The target is the DUF3489 domain-containing protein from Phenylobacterium sp.

Target sequence: MPNTPEAKARARKPRAANPAPAPAIEIPKGKLGQLVTLMARPQGATLTEMMTASGWQAHSVRGVIAGAVKRKLGLEVVSLKTDGARTYRISAPAAS

Starting antibody Fv, numbered sequentially along each chain: VH: QITLKESGPTLVKPTQTLTLTCTFSGFSLTTEAMAVSWIRQPPGKALEWLASILDNDDEYYNPSLKSRLTVTKDTSKNQVVLTMTNMDPVDTATYYCARISARTIDYWGQGTLVTVSS VL: DIQMTQSPSSLSTSVGDRVTITCRASQDVDFLLAWYQQKPGKAPKLLIYDADDLQSGVASRFSGSGSGTDFTFTISSLQPEDVATYFCQQSLNHPLTFGQGTKLEIK

Structure prediction before any mutation:
Amino acid sequence: MPNTPEAKARARKPRAANPAPAPAIEIPKGKLGQLVTLMARPQGATLTEMMTASGWQAHSVRGVIAGAVKRKLGLEVVSLKTDGARTYRISAPAAS
Amino acid sequence: QITLKESGPTLVKPTQTLTLTCTFSGFSLTTEAMAVSWIRQPPGKALEWLASILDNDDEYYNPSLKSRLTVTKDTSKNQVVLTMTNMDPVDTATYYCARISARTIDYWGQGTLVTVSS
Amino acid sequence: DIQMTQSPSSLSTSVGDRVTITCRASQDVDFLLAWYQQKPGKAPKLLIYDADDLQSGVASRFSGSGSGTDFTFTISSLQPEDVATYFCQQSLNHPLTFGQGTKLEIK
Repeated sequence: MPNTPEAKARARKPRAANPAPAPAIEIPKGKLGQLVTLMARPQGATLTEMMTASGWQAHSVRGVIAGAVKRKLGLEVVSLKTDGARTYRISAPAAS
Repeated sequence: QITLKESGPTLVKPTQTLTLTCTFSGFSLTTEAMAVSWIRQPPGKALEWLASILDNDDEYYNPSLKSRLTVTKDTSKNQVVLTMTNMDPVDTATYYCARISARTIDYWGQGTLVTVSS
Repeated sequence: DIQMTQSPSSLSTSVGDRVTITCRASQDVDFLLAWYQQKPGKAPKLLIYDADDLQSGVASRFSGSGSGTDFTFTISSLQPEDVATYFCQQSLNHPLTFGQGTKLEIK
């Protein structure tokens, strides 16, 4: 899947949308988009799942979540450690 | 205020082991996706990453130097220590410690010049 | 390892001119690229992260663009204090790797 510069502009656009029963999250292109899709599932995603989908090492996945997903895309990501496994999930964005 | 400072010997003889300490303040190495890295720069040459130690205790080393490097941390003292064995004159460089936050090196220490000479 | 190649290796231009430096990665690094400024005897200073995001406290004349393997760093109007060496760095994979640098001088 090609990585294009236009994905950033779309992900950062302020909300001005007409209401519709559409997904709450605009999915960026490329590897970043794959991670967002996984974390948007009701159960979220483990670090291992995201490493497998992206082909990235753990430190890169963790760093991208902390920086690009939260900062560039403005998404709230929560994590929970259960039975030794950490799951990352996108929570609802703040109202506004 | 985020700061990092390198300390240790400035002159080392060939074959000796170099030990450098990074003392930092203004952040904790327990924050998720936080790391401290060691990077060196020989005079007039490009930067070379040596090692990183992460909030989750993962350690990463430059493969070309891995057998010579050890990095450790003491989060209660805000310190990271680099050990490099079997020093050689080609290892003469300015050694920096630096903070990585979310994969970005955003703060650097002032650096310390280490000269390896017989 | 991901090799980072900068062009040009040195550049001499006039105050007020637009400066462009390029960086090519040997494999796809997505947006995980940073640009640094280093003055003689000093540590590098972060200018741009994630390819095009300006670090806090950095002048707006600095910018970055690109994704994948080809990246560009721009100074929109060169100032005397911008004389320095500029490095790109990929942050996708260990080992973290830096470009060889571009030395910028004023005519």

Nothing here was tested in a laboratory; all structures and effects on binding are a model's predictions.

Problem: What happens when heavy-chain Asn56, in CDR-H2, is mutated to Gln?

Solution: The variant ranks about the same as the starting design, which remains the incumbent. Both amides only graze target Arg62, so the extra methylene of Gln appears to add nothing useful.

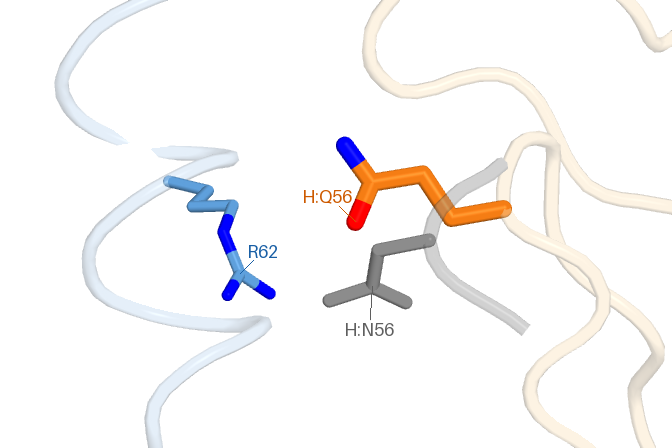
Heavy-chain Asn56 to Gln, with the old side chain in gray, the new one in orange and target Arg62 in blue. These views use one predicted model apiece and draw its polar contacts as dashes; the text counts only contacts that most of the models share.

Problem: How does heavy-chain Glu32 to Gln, in CDR-H1, fare?

Solution: It ranks worse. Glu32 lies just within reach of target Arg62 and Tyr88, and with Gln the model finds no reliable pose. Since Gln keeps the shape but removes the charge, the likely loss is attraction to a basic part of the target.

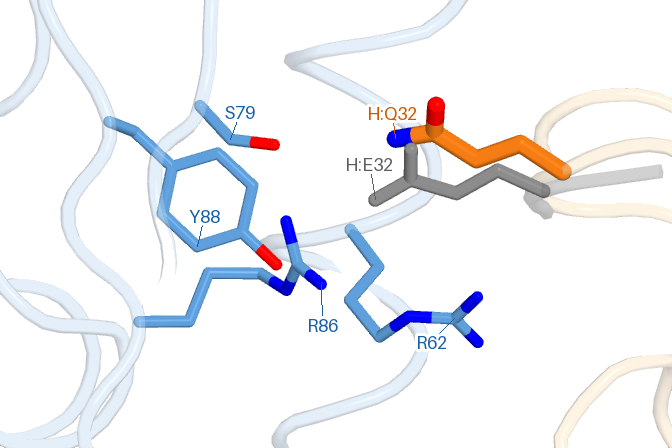
Heavy-chain Glu32 to Gln, with target Arg62, Ser79, Arg86 and Tyr88.

Problem: What is the effect of light-chain Leu92 to Trp, in CDR-L3?

Solution: The mutation is computed to be strongly unfavorable. Leu92 rests against target Trp56 and makes a backbone hydrogen bond to target Ser60, whereas the variant cannot be placed with confidence. An indole is probably too bulky for the space that Leu fills.

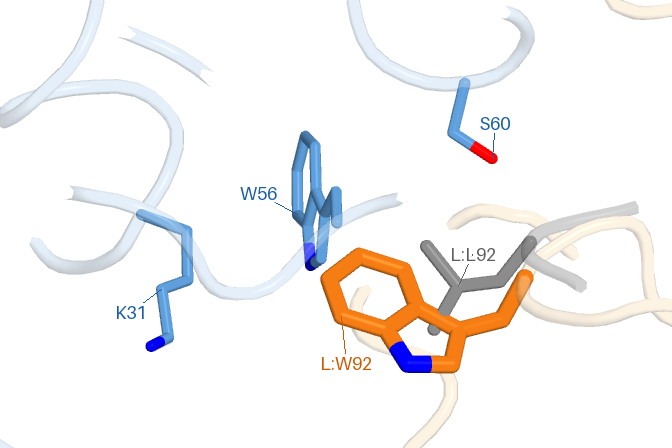
Light-chain Leu92 to Trp, laid onto the earlier design's pose, with target Lys31, Trp56 and Ser60.

Problem: Where does the framework mutation light-chain Tyr49 to Trp rank?

Solution: It is about level with the incumbent and is not kept. Tyr49 lies against target Arg71, which Trp only brushes. Elsewhere, heavy-chain Asn56 settles against target Arg62, light-chain Asn93 meets target Gln57, and light-chain His94 gains a backbone hydrogen bond to that same Gln. These gains may offset the loss.

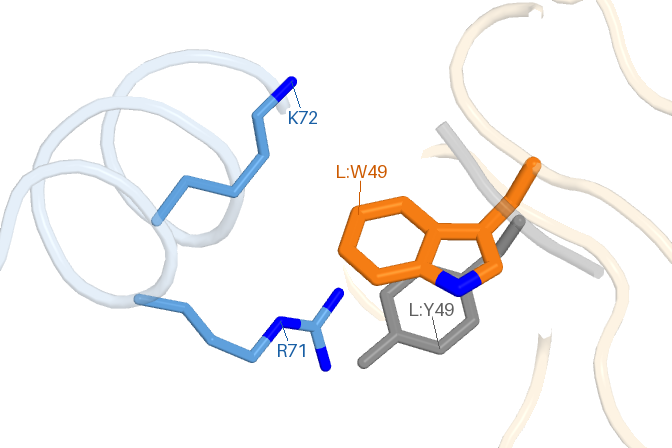
Light-chain Tyr49 to Trp, with target Arg71 and Lys72.

Problem: How does heavy-chain Asp55 to Glu, in CDR-H2, compare with the incumbent?

Solution: The mutation is computed to be neutral, so Asp stays. Either acid forms a salt bridge with target Arg62, which suggests that this charge pair tolerates a small difference in reach.

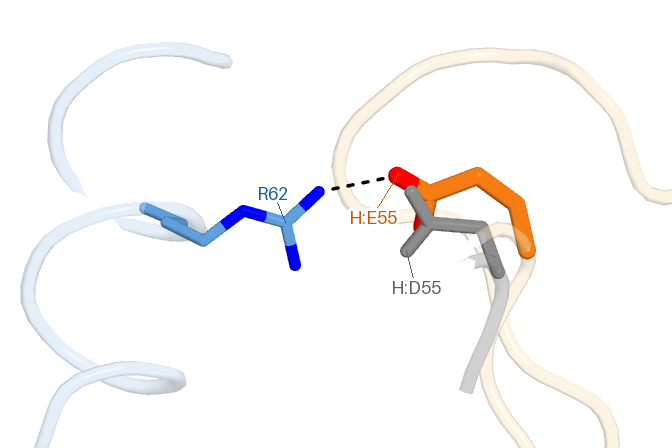
Heavy-chain Asp55 to Glu, with target Arg62.

Problem: What follows from light-chain Asp30 to Gln, in CDR-L1?

Solution: This variant ranks worse. Asp30 sits against target Trp56, but with Gln the pose is uncertain. The lost charge or the added length could be responsible; the contacts do not say which.

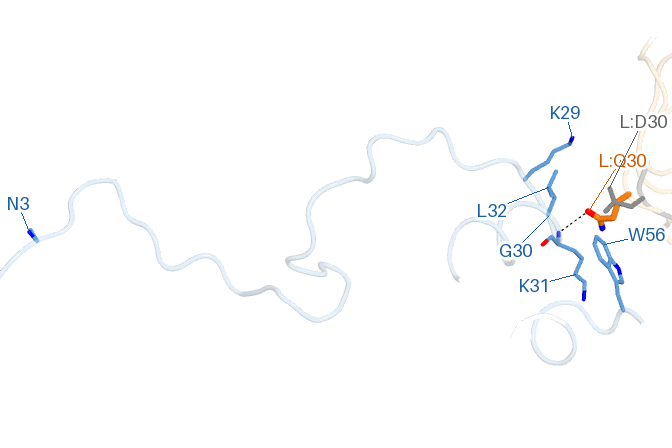
Light-chain Asp30 to Gln, with target residues including Lys29, Lys31 and Trp56.

Problem: In CDR-H3, what does heavy-chain Ala102 to Ser do?

Solution: It is computed to be unfavorable. The Ala methyl lies on target Gly63, where the lack of a side chain leaves the helix surface exposed. The Ser variant has no dependable pose, perhaps because a hydroxyl in so close a fit gives up water without finding a partner.

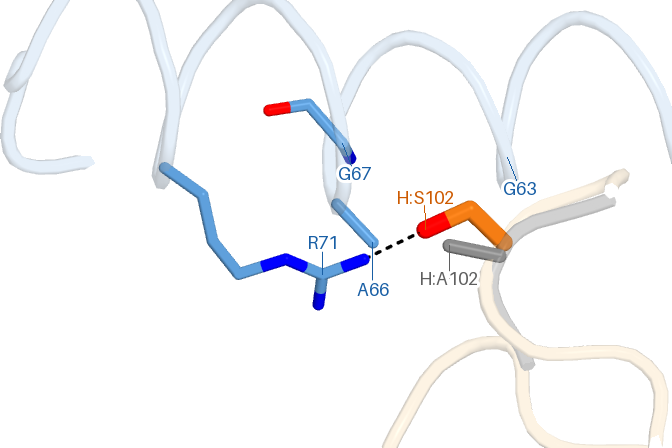
Heavy-chain Ala102 to Ser, with target Gly63, Ala66, Gly67 and Arg71.

Problem: How does light-chain Leu92 to Thr, in CDR-L3, rank?

Solution: It ranks worse. The model no longer settles on a pose, leaving the contacts with target Trp56 and Ser60 in doubt. Thr is shorter and more polar than Leu, and Trp much larger, so the two results point to a need for a medium-sized hydrophobic side chain.

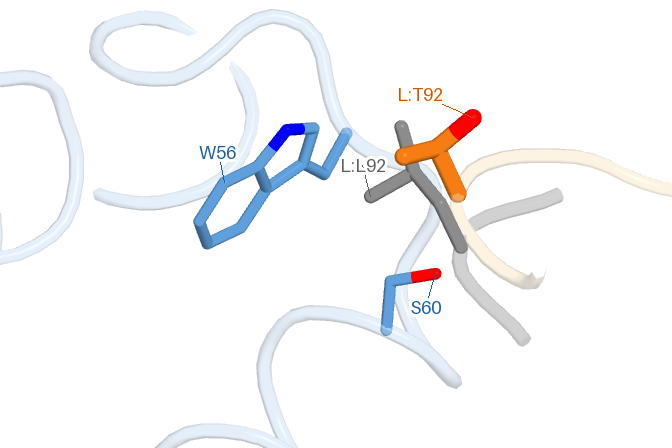
Light-chain Leu92 to Thr, with target Trp56 and Ser60.

Problem: What is the outcome of light-chain Asp30 to His, in CDR-L1?

Solution: The mutation is computed to be unfavorable. Asp leans on target Trp56, while the His variant cannot be positioned reliably. His and Gln are both larger than Asp and neither is acidic, so a short, negative side chain seems to suit this spot near target Lys31.

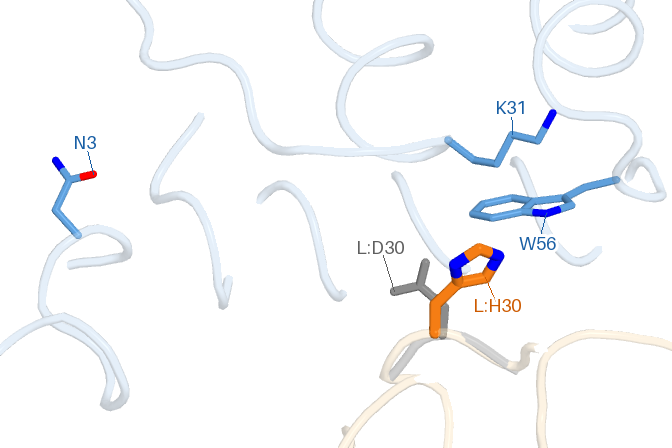
Light-chain Asp30 to His, with target Asn3, Lys31 and Trp56.

Problem: How does the design respond to heavy-chain Glu32 to Trp, in CDR-H1?

Solution: The variant ranks worse. The glancing contacts of Glu with target Arg62 and Tyr88 give way to an uncertain pose. Trp and Gln differ greatly in shape but both remove the carboxylate, which supports the inference that charge matters here.

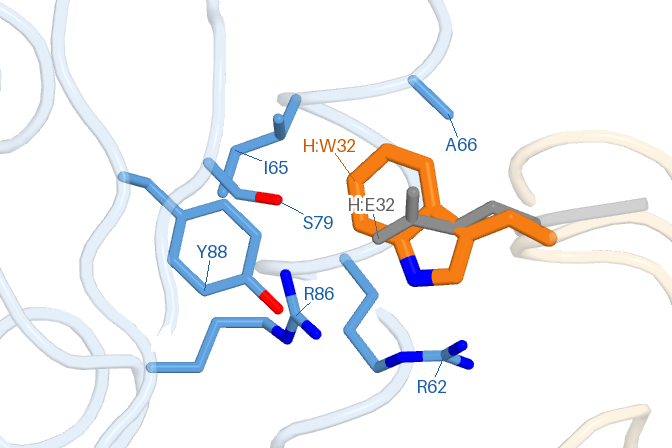
Heavy-chain Glu32 to Trp, with target residues including Arg62, Arg86 and Tyr88.

Problem: What happens with light-chain His94 to Met, in CDR-L3?

Solution: The variant ranks better and becomes the incumbent. His94 both touches target His59 and hydrogen-bonds to it. Met gives up that bond, keeps the packing and gains a backbone hydrogen bond to Gln57 in the adjoining target loop. Light-chain Asn93 also comes against target Gln57, and heavy-chain Asn56 against target Arg62. The flexible, nonpolar Met may let CDR-L3 seat more closely. The same added contacts appear with light-chain Tyr49 to Trp without a net benefit, so they may not be the whole explanation.

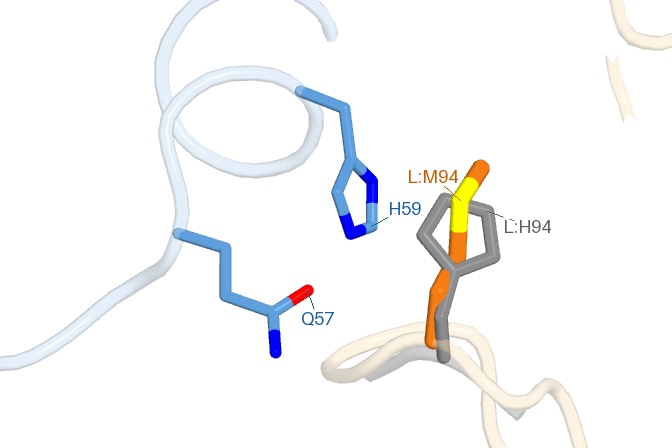
Light-chain His94 to Met, with target Gln57 and His59.

Problem: With light-chain Met94 in place, how does heavy-chain Ser101 to Asp, in CDR-H3, fare?

Solution: The mutation is computed to be favorable and is carried forward. Ser101 hydrogen-bonds to target Arg71, and Asp turns that link into a salt bridge. Light-chain Asp50 also gains a salt bridge with target Lys72. A short carboxylate plausibly suits this basic stretch of helix because it still accepts hydrogen bonds while adding an opposite charge.

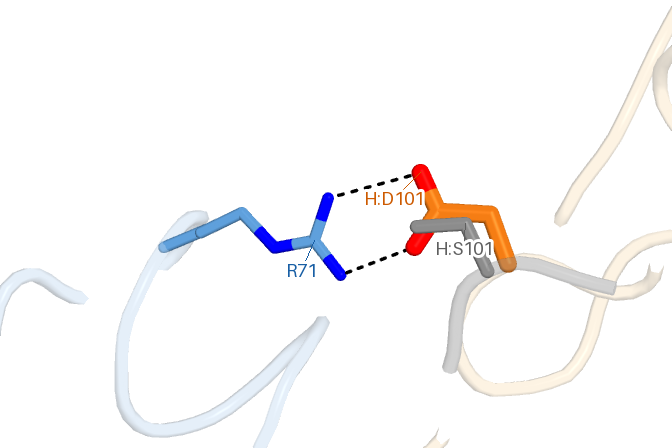
Heavy-chain Ser101 to Asp, with target Arg71.

Problem: Where does heavy-chain Ala102 to Ile, in CDR-H3, stand against this incumbent?

Solution: It ranks far worse. Ala fits closely over target Gly63, and the Ile variant yields no trustworthy pose. A side chain that branches so near the backbone probably holds the loop away from the helix.

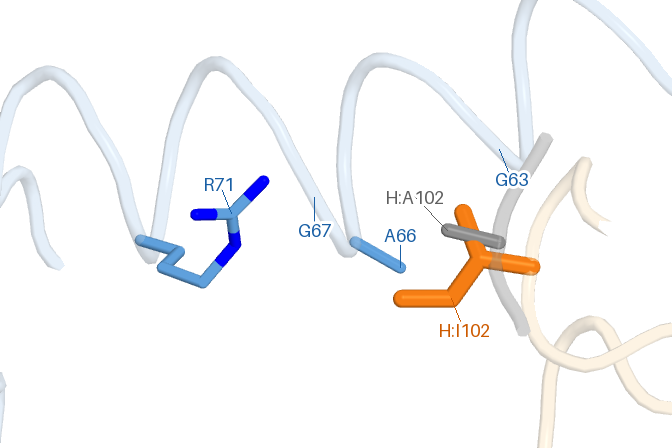
Heavy-chain Ala102 to Ile, with target Gly63, Ala66, Gly67 and Arg71.

Problem: At the same position, what does heavy-chain Ala102 to Met do?

Solution: It is computed to be strongly unfavorable. Met reaches beyond target Gly63 to Ala66 and Gly67, and light-chain Ser91 gains a backbone hydrogen bond to target Ser60. However, heavy-chain Arg103 loses its contact with target Gly67, and light-chain Asp50 its salt bridge with target Lys72. Met thus seems to gain contacts at its neighbors' expense. Taken with Ser and Ile, this suggests room for little more than a methyl group.

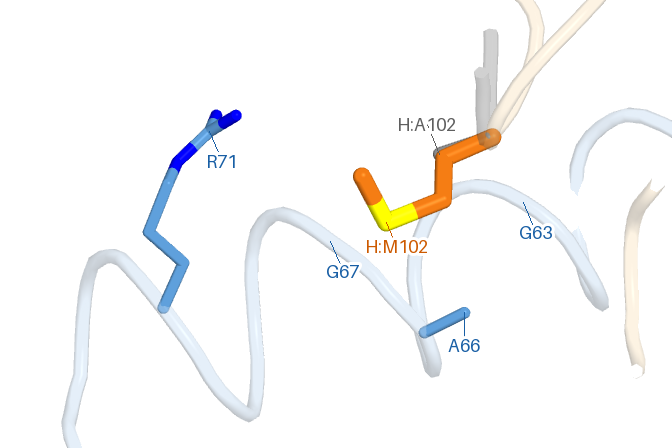
Heavy-chain Ala102 to Met, with target Gly63, Ala66, Gly67 and Arg71.

Problem: What is the effect of heavy-chain Tyr60 to Thr, in CDR-H2?

Solution: The variant ranks far worse. The Tyr ring presses against target His59, whereas Thr makes no consistent contact with the target. Heavy-chain Arg103 also comes away from target Gly67. Thr keeps a hydroxyl, but apparently cannot replace the reach and broad face of the ring.

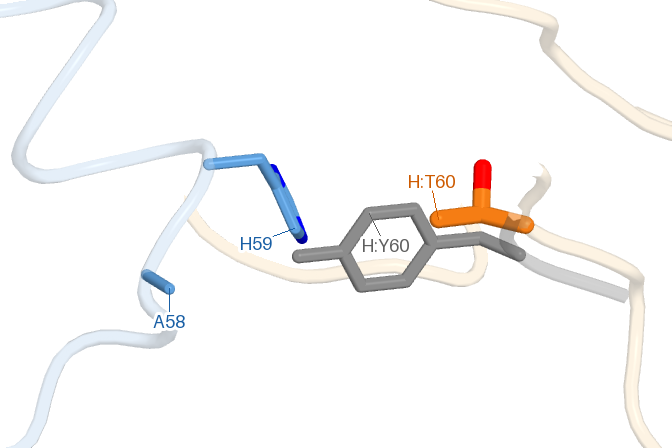
Heavy-chain Tyr60 to Thr, with target Ala58 and His59.

Problem: How does heavy-chain Arg103 to Thr, in CDR-H3, compare?

Solution: It ranks better, giving a new incumbent. Arg103 lies along target Val64 and Gly67 but brings its positive charge close to target Lys72. The small, neutral Thr nestles against target Gly63 and Val64. Relief of that repulsion probably contributes, and the gain comes even though light-chain Leu32 loses contact with target Trp56 and light-chain Asp50 loses its salt bridge with target Lys72.

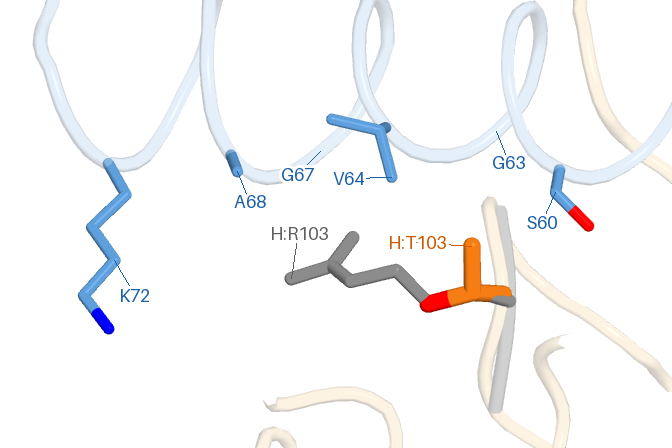
Heavy-chain Arg103 to Thr, with target residues including Gly63, Val64, Gly67 and Lys72.

Problem: What comes of light-chain Asp50 to Glu, in CDR-L2?

Solution: The ranking is essentially unchanged, and Asp is retained. In the incumbent, Asp50 has no lasting contact with the target, while the longer Glu reaches target Lys72 to form a salt bridge. The contacts do not explain why this brings no gain, though exposed ion pairs often barely repay the cost of shedding water.

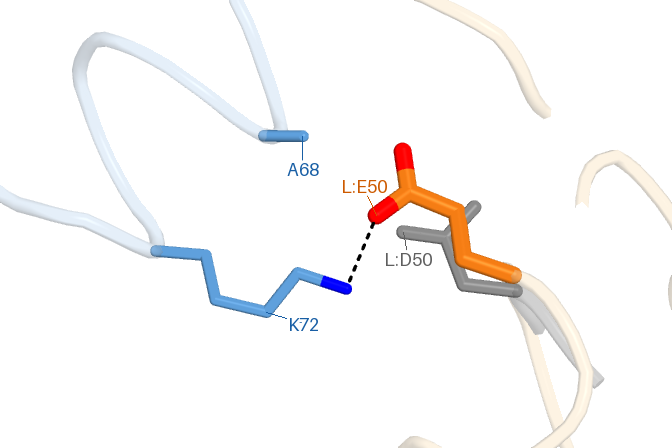
Light-chain Asp50 to Glu, with target Ala68 and Lys72.

Problem: How does heavy-chain Thr103 to Trp, in CDR-H3, fare?

Solution: The mutation is computed to be strongly unfavorable, so Thr stays. Trp keeps the contact with target Gly63 but trades Val64 for His59, lying against that residue and hydrogen-bonding to its backbone. Light-chain Asp52 gains a salt bridge with target Lys72, while heavy-chain Asn56 parts from target Arg62. Changes in both chains suggest that the bulky ring shifts the Fv into a poorer fit.

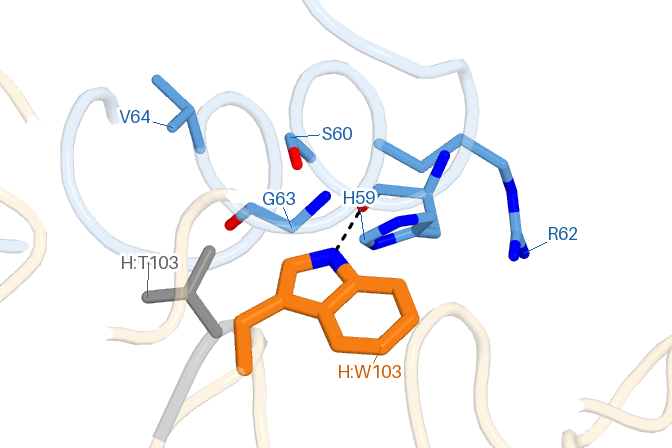
Heavy-chain Thr103 to Trp, with target His59, Ser60, Arg62, Gly63 and Val64.

The best design combines light-chain His94 to Met, heavy-chain Ser101 to Asp and heavy-chain Arg103 to Thr. It ranks far better than the start, and its interface is predicted with confidence.

Final sequence: VH: QITLKESGPTLVKPTQTLTLTCTFSGFSLTTEAMAVSWIRQPPGKALEWLASILDNDDEYYNPSLKSRLTVTKDTSKNQVVLTMTNMDPVDTATYYCARIDATTIDYWGQGTLVTVSS VL: DIQMTQSPSSLSTSVGDRVTITCRASQDVDFLLAWYQQKPGKAPKLLIYDADDLQSGVASRFSGSGSGTDFTFTISSLQPEDVATYFCQQSLNMPLTFGQGTKLEIK

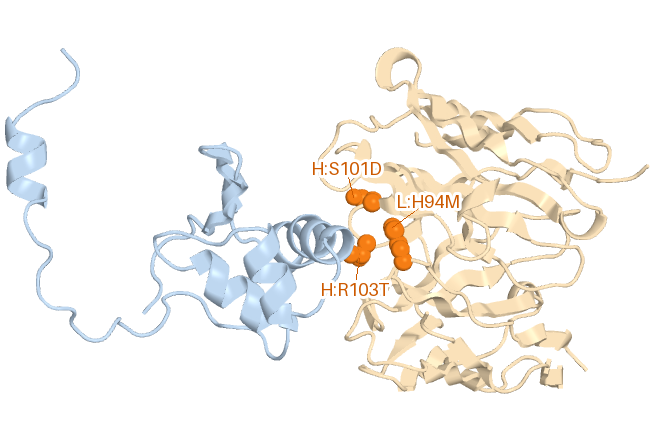
The whole final complex, with the target in pale blue, the binder in pale orange and the side chains that differ from the start as orange spheres.

The predictions favor a binder that lays small side chains on the target's helix and meets the surrounding basic residues with acids. At the center, heavy-chain Ala102 and Thr103 cover target Gly63, Val64 and Ala66. Around them, heavy-chain Asp55, Glu32 and Asp101 pair with target Arg62, Lys70 and Arg71 respectively, and light-chain Asp53 pairs with target Lys72. Either Asp or Glu serves at heavy-chain position 55.

They also favor an aromatic ring at heavy-chain Tyr60 and a flexible, nonpolar side chain at light-chain Met94, both against target His59. Target Trp56 is best met by the medium-sized light-chain Leu92 and the short, acidic light-chain Asp30. Light-chain Phe31 and Leu32 add hydrophobic contact around target Val64, and light-chain Asn93 touches target Gln57, although no variant probes these positions.

The predictions disfavor anything larger or more polar than Ala at heavy-chain position 102, bulk or positive charge at heavy-chain position 103, and loss of the ring at heavy-chain position 60. They also argue against removing the acids at heavy-chain position 32 and light-chain position 30, and against a much larger or a smaller, polar residue at light-chain position 92. Added contacts alone do not ensure better predicted binding, least of all when they come from a large side chain over target Gly63.